Scientist: The target is a probable Fe(2+)-trafficking protein from Myxococcota: MARNVTCIKLGREAEGLEKPPFKGDLGQRVFDNVSKDAWRMWLEHSKMLINEYRLDLTSEQGQRIWMTELEKYFWGDGSELPPEFQPKG

The starting design is a nanobody: QVQLVESGGGLVQAGGTLKLSCAASGSISSDYDMAWYRQAPGKQRELVASINSDGRTRYADSVKGRFTISKDNAENTLYLRMNSLKPEDTAVYYCKALRLDDLEMNQYWGQGTQVTVSS

The two are predicted to dock like this:
């Protein structure tokens, strides 16, 4: 078995990803805390988001929305931020 | 791995036309979303145009009606036809390709081609 993580989505030890799924702090956070299985669950969920919102992942705005929803999926509790602290998008 | 190489840049007078090409080495399939970005000196890189894997295109407001993005899957090449060029279009133009798969987001950038529009 390559490596395990304490998967934040599954609440248990599970096989982790072999490398960060993308560059940056969020990609590293996923690598450290999200299992392969939980990652696949997110990808399926995110395909629905891409279709519903017609996201353009080649754009910075599209990726920002996608990554914001990723953070909510794994670490969010549904809390709303005050408007002055929410990213525009 | 995918490598992207832009070409077709150069010096052109205002009002002129240029066609940029982005040749992909490796297997760029119809599954990739692709885009052109540009970066003028002292400014942040900005999206110019995109074409998703379904063929849907999008343009920055500053280029709508003047630029056309297209791709040729048989030639594995992305194009940007630029008409009615203005000095503010002066920038390095970059090609981007993106595919989201089951394990990662695969993104690739070209090295850029310079476009200079003189008055």
């Amino acid at each position: 078995m390559a490596r395990n993580v304490t998967c934040i989505k599954l609440g248990r030890e599970a096989e982790g990803l072999e490398k960060p799924p993308f560059k940056g702090d969020l990609g590293q956070r996923v690598f450290d805390n999200v299992s392969k299985d939980a990652w696949r669950m997110w990808l399926e969920h995110s395909k629905m988001l891409i279709n519903e919102y017609r996201l353009d992942l080649t754009s910075e705005q599209g990726q920002r929305i996608w990554m914001t929803e990723l953070e909510k999926y794994f670490w969010g509790d549904g809390s709303e931020l005050p408007p002055e602290f929410q990213p525009k998008g | 791995q995918v490598q992207l190489v832009e070409s077709g840049g150069g010096l052109v007078q205002a009002g002129g036309t240029l066609k940029l090409s982005c040749a992909a080495s490796g297997s760029i399939s119809s599954d990739y979303d692709m885009a052109w970005y540009r970066q003028a000196p002292g400014k942040q890189r900005e999206l110019v145009a995109s074409i998703n894997s379904d063929g849907r295109t999008r343009y920055a407001d500053s280029v709508k009606g003047r630029f056309t993005i297209s791709k040729d899957n048989a030639e594995n090449t992305l194009y940007l036809r630029m008409n009615s060029l203005k000095p503010e279009d002066t920038a390095v133009y970059y090609c981007k390709a993106l595919r989201l798969d089951d394990l990662e987001m695969n993104q690739y950038w070209g090295q850029g081609t310079q476009v200079t529009v003189s008055s």

How does it sit on the target?

Colleague: Numbering sequentially along each chain, the binder's Ala35, Tyr37, Leu47, Ser50, Arg58, Lys96 and Leu98 gather around the target loop from Arg54 to Ser59. CDR3 also reaches the target's helices at Trp39, Leu43, Gln63 and Trp66, and another stretch at Lys19 and Pro21. All structures and binding effects here are computed estimates, with no experiment behind them.

Scientist: The first step mutates Asp33 to Leu in CDR1, where the aspartate only grazes the target's Thr58. What happens?

Colleague: It is a large predicted loss, and the binder can no longer be placed reliably. So faint a contact doesn't explain that, though the aspartate may support the binder's own loop shape.

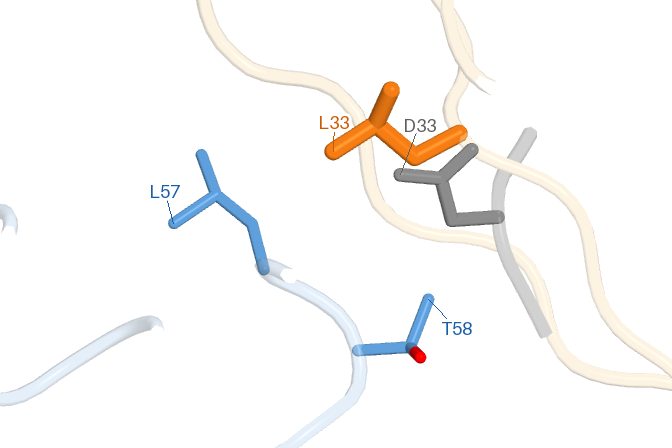
Asp33 to Leu beside target Leu57 and Thr58, with the old side chain gray, the new one orange and target residues blue. Here and below, any dashes link polar atoms that lie close in one sampled model; only those that persist from model to model count as bonds in the text.

Scientist: What about Asp101 to Val in CDR3? That aspartate just brushes the target's Leu43.

Colleague: The predicted effect is negative. No dependable binding arrangement emerges. Perhaps a greasy, branched side chain is a poor fit for this lightly engaged part of the loop.

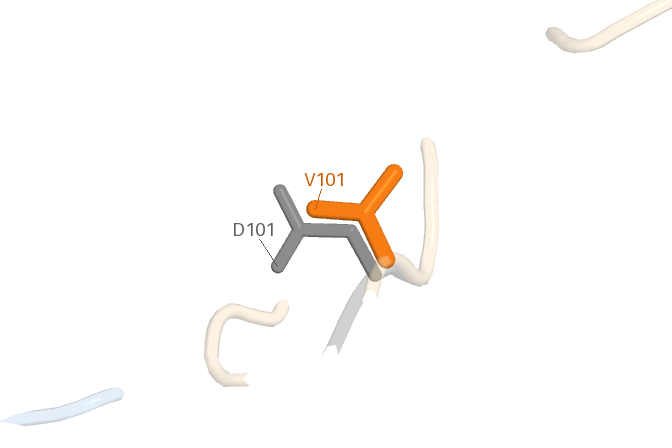
Asp101 to Val, with no target residue near enough to be drawn.

Scientist: CDR3's Leu100 rests against the target's Leu43, Leu57 and Trp66. How does Leu100 to Thr fare?

Colleague: It scores below the starting design, and its placement is uncertain. Threonine is shorter and partly polar, so it probably covers that hydrophobic patch less well.

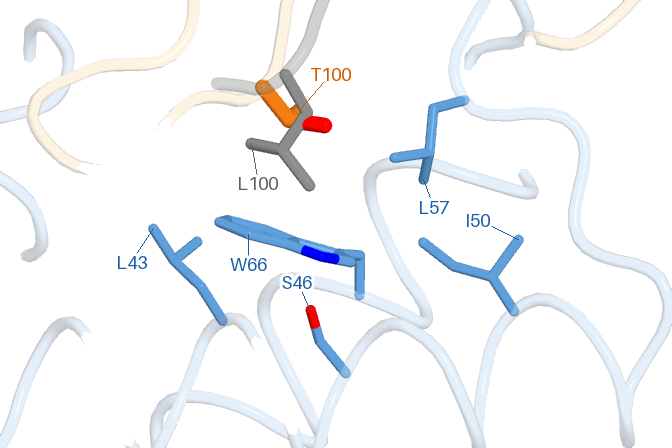
Leu100 to Thr among target Leu43, Ser46, Ile50, Leu57 and Trp66.

Scientist: Now Asp33 to Thr comes with Glu104 to Asp. The aspartate skims the target's Thr58, while the CDR3 glutamate forms a salt bridge with target Lys19 and lies against Pro21.

Colleague: Predicted affinity is much lower, with no convincing model of the complex. The shorter acid might fall short of the lysine, but either mutation could be responsible.

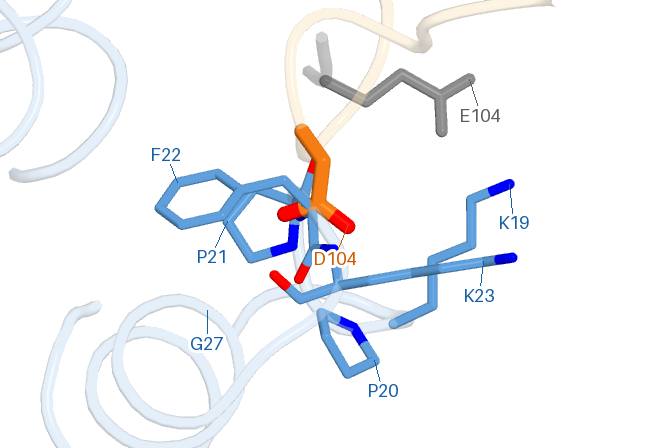
Glu104 to Asp, laid onto the earlier design's pose, near target Lys19, Pro20, Pro21 and Phe22.

Scientist: And Arg58 to His in CDR2? The arginine hydrogen-bonds to the backbone of target Arg54 and leans on target Asp56.

Colleague: That is expected to hurt badly. The binder finds no well-defined position, plausibly because histidine lacks arginine's reach and is mostly uncharged beside the target's acid.

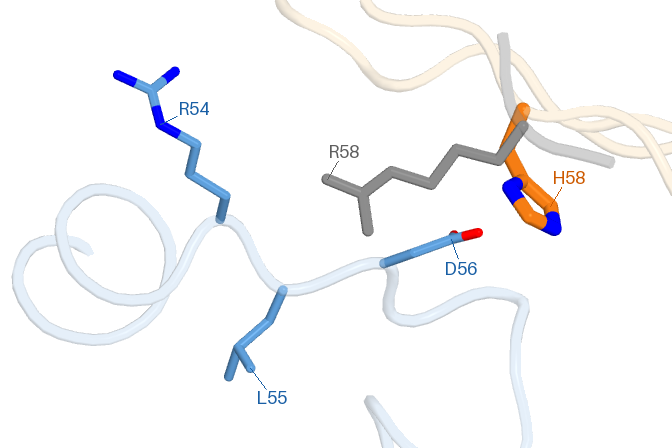
Arg58 to His beside target Arg54, Leu55 and Asp56.

Scientist: Take Leu100 to Ile with Leu103 to Pro. The first leucine sits on the hydrophobic patch, and the second makes a backbone hydrogen bond to the target's Trp39.

Colleague: Together they score far below the starting design, and where the binder sits is unclear. Proline restricts the backbone and isoleucine branches closer to it than leucine, so either could distort CDR3.

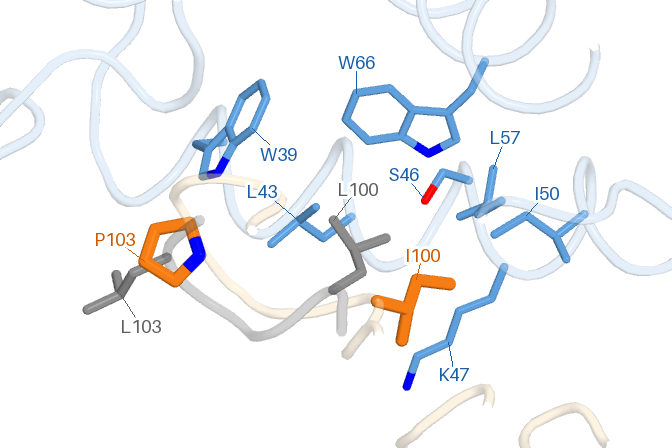
Leu100 to Ile and Leu103 to Pro, with target residues including Trp39, Leu43, Leu57 and Trp66.

Scientist: What about Asp101 to Ser with Leu103 to Glu? The old residues provide the light touch on target Leu43 and the backbone bond to target Trp39.

Colleague: This is a predicted gain, so the pair becomes part of the template, the best design so far, on which further mutations are made. Ser101 brushes the target's Trp39 and Leu43, while Glu103 lies loosely by target Leu17, Glu18, Lys19, Pro21, Lys36 and Trp39. An acid may suit those lysines better than leucine does, but the two mutations can't be judged separately.

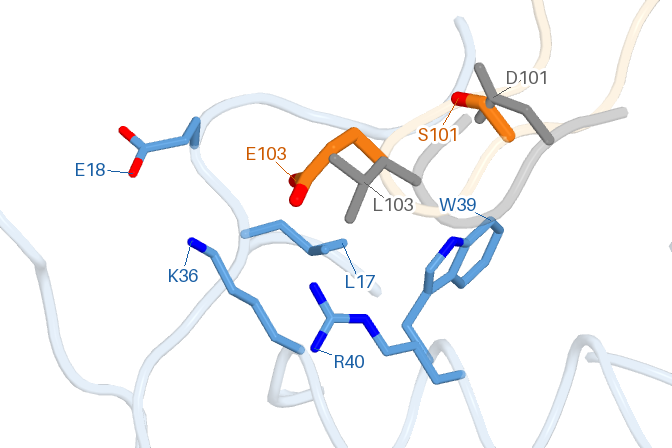
Leu103 to Glu and Asp101 to Ser near target Leu17, Glu18, Lys36, Trp39 and Arg40.

Scientist: On that template, Ser50 to Arg is paired with Ser101 to Ile. Ser50, in CDR2, hydrogen-bonds to the target's Asp56, and Ser101 has only those glancing contacts.

Colleague: The predicted effect is strongly negative, and no trustworthy pose remains. Arginine may crowd the target loop, or isoleucine may be unwelcome at 101, as valine seems to be.

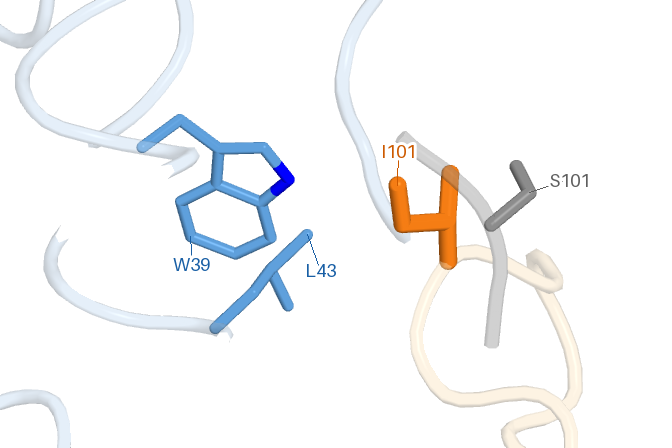
Ser101 to Ile beside target Trp39 and Leu43.

Scientist: Starting from the same serines and their contacts, how do Ser50 to Asn and Ser101 to Val do?

Colleague: They score below the template. Asn50 keeps the hydrogen bond to target Asp56 and presses against it, the binder's Asn52 adds a bond to the same acid, and Val101 grazes what the serine did. These contacts don't explain the loss, although valine at 101 also fares poorly on its own.

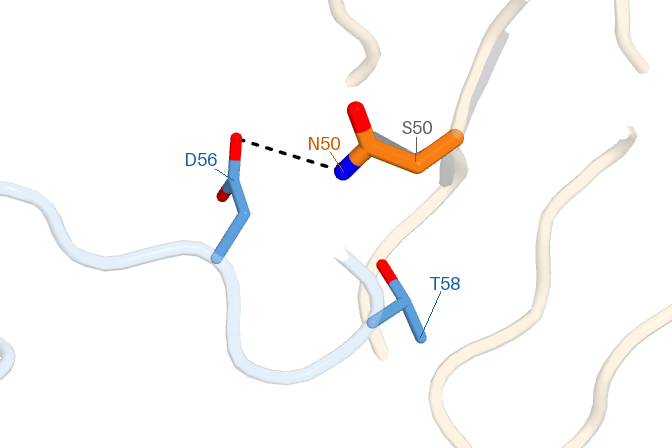
Ser50 to Asn beside target Asp56 and Thr58.

Scientist: Next is Leu98 to Val in CDR3, where the leucine contacts the target's Leu57.

Colleague: Predicted affinity is higher, and the template takes on Val98. It nestles against both Leu57 and Thr58 of the target, suggesting that a compact hydrophobic side chain fits this loop more closely.

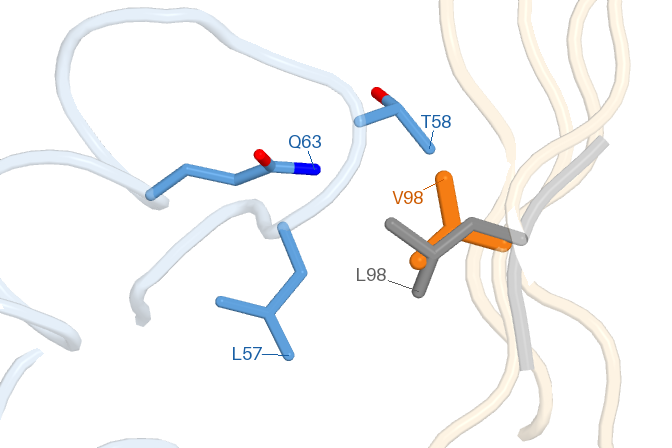
Leu98 to Val near target Leu57, Thr58 and Gln63.

Scientist: How about Ser50 to His alone, replacing the hydroxyl that bonds to target Asp56?

Colleague: It comes out as a predicted loss. Histidine still bonds to that aspartate and also lies against it. Every larger residue tried here belongs to a losing variant, so space may be tight, though only this step isolates the position.

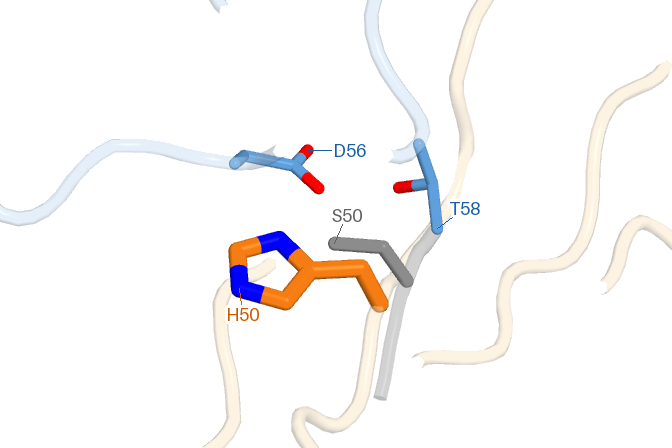
Ser50 to His beside target Asp56 and Thr58.

Scientist: CDR3's Gln107 hydrogen-bonds to the target's Gln63. What does Gln107 to Asn do?

Colleague: It is expected to help, and it is carried forward. The bond survives, and the binder's Ser50 now meets target Thr58. Meanwhile, binder Leu100 leaves target Leu57, and binder Glu104 loses its salt bridge to target Lys19. The shorter amide may let the binder settle differently, but this exchange of contacts doesn't clearly account for the gain.

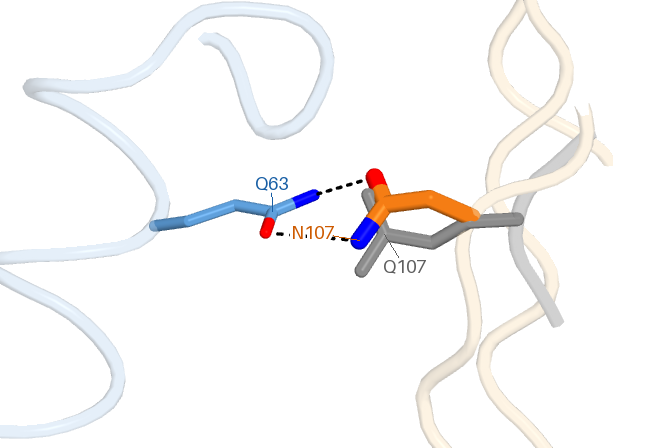
Gln107 to Asn beside target Gln63.

Scientist: Then comes Val98 to Leu, at the valine lying against target Leu57 and Thr58.

Colleague: Predicted affinity is lower. Leucine holds only Leu57 of that pair, while binder Met105 picks up target Met67 and binder Glu104 comes off target Pro21. The reversal supports the idea that valine fits better here.

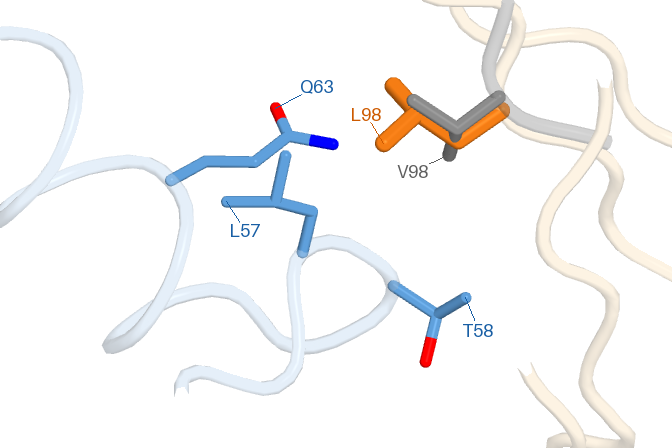
Val98 to Leu near target Leu57, Thr58 and Gln63.

Scientist: And Asn107 to Thr, changing the residue bonded to target Gln63?

Colleague: That scores far below the template. Threonine makes the bond too, binder Lys96 gains packing against target Thr58, and the salt bridge from binder Glu104 to target Lys19 returns, while binder Ser50 loses its contact with target Thr58. Nothing there readily explains so large a drop, but the bond to Gln63 alone appears insufficient.

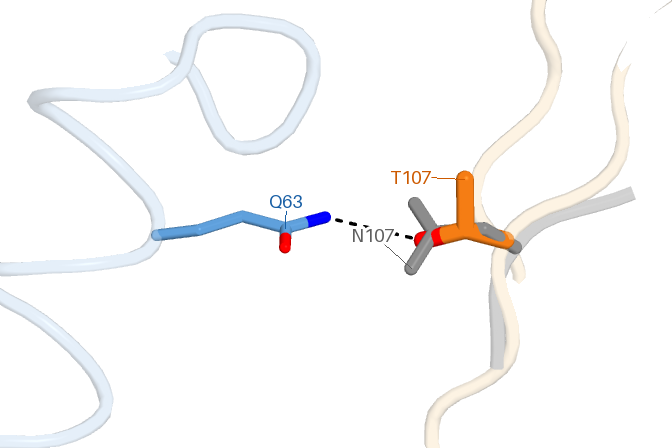
Asn107 to Thr beside target Gln63.

Scientist: In the template, Leu100 touches the target's Leu43 and Trp66. What follows from Leu100 to Lys?

Colleague: The mutation is expected to hurt. Lysine contacts target Leu57 instead, and binder Arg56 gains a hydrogen bond to the backbone of target Leu55. That probably fails to compensate for giving up leucine's fit and bringing a charge to a nonpolar patch.

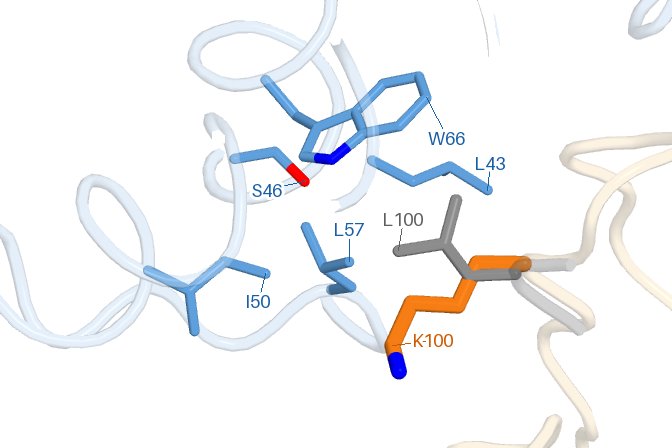
Leu100 to Lys among target Leu43, Ser46, Ile50, Leu57 and Trp66.

Scientist: Consider Ser30 to Asp with Glu104 to Gly. The CDR1 serine has no consistent target contact, and the glutamate rests on target Pro21.

Colleague: The predicted effect is positive, and both enter the template. Asp30 has no lasting contact either, and Gly104 only skims the target's Pro21 and Trp39. Glycine may let CDR3 adopt a more comfortable bend, though an indirect contribution from Asp30 can't be excluded.

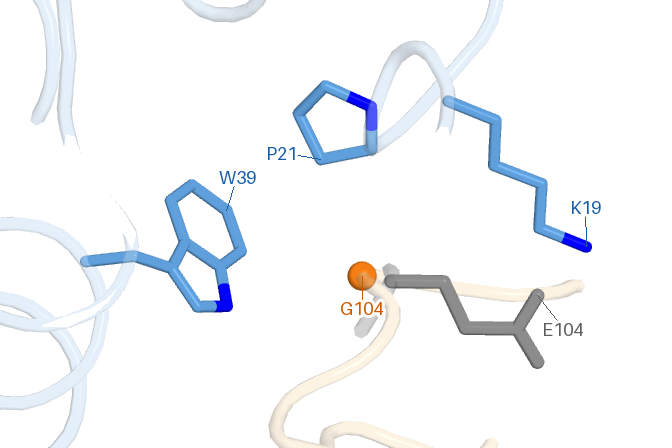
Glu104 to Gly near target Lys19, Pro21 and Trp39.

Scientist: Which design is best overall?

Colleague: It is this one: QVQLVESGGGLVQAGGTLKLSCAASGSISDDYDMAWYRQAPGKQRELVASINSDGRTRYADSVKGRFTISKDNAENTLYLRMNSLKPEDTAVYYCKAVRLSDEGMNNYWGQGTQVTVSS

It carries Ser30 to Asp, Leu98 to Val, Asp101 to Ser, Leu103 to Glu, Glu104 to Gly and Gln107 to Asn. Its predicted affinity is much higher than the starting design's, and its interface is modelled with confidence.

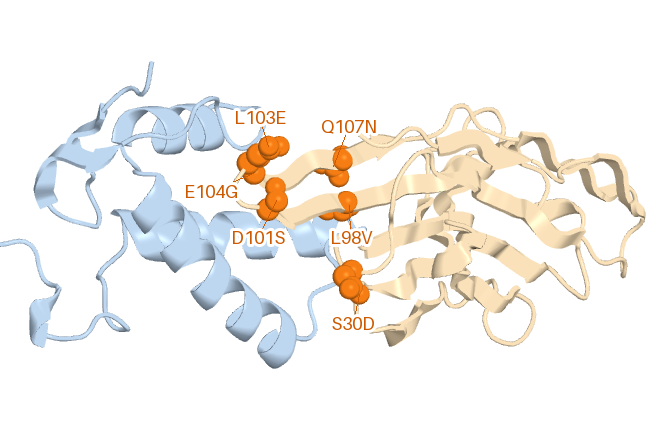
The whole final complex, with the target pale blue, the binder pale orange and side chains that differ from the start as orange spheres.

Scientist: So what does this target want from a binder?

Colleague: The predictions favor a close grip on the target loop from Arg54 to Ser59. The binder's Tyr37 and Lys96 bond to the backbone of target Thr58, its small Ser50 to target Asp56, and its long Arg58 to the backbone of target Arg54. A compact valine at binder position 98 fits against target Leu57 and Thr58.

Along the helices, they favor the binder's Leu100 on target Leu43 and Trp66, and the short amide of its Asn107 on target Gln63. Binder Met105 also covers target Gln63 and Trp66, and bonds backbone to backbone with target Pro21. In the final model, the backbones of binder Ser101 and Asp102 bond to target Trp39, and Asp102 forms a salt bridge with target Arg40. Serine at 101, glutamate at 103, glycine at 104 and aspartate at 30 are favored in the binder only as members of paired mutations.

The predictions argue against bulk at binder position 50, histidine at 58, leucine at 33 or 98, threonine at 107, greasy branched residues at 101, and polar or charged ones at 100. Side-chain size and shape seem to matter more than simply adding contacts.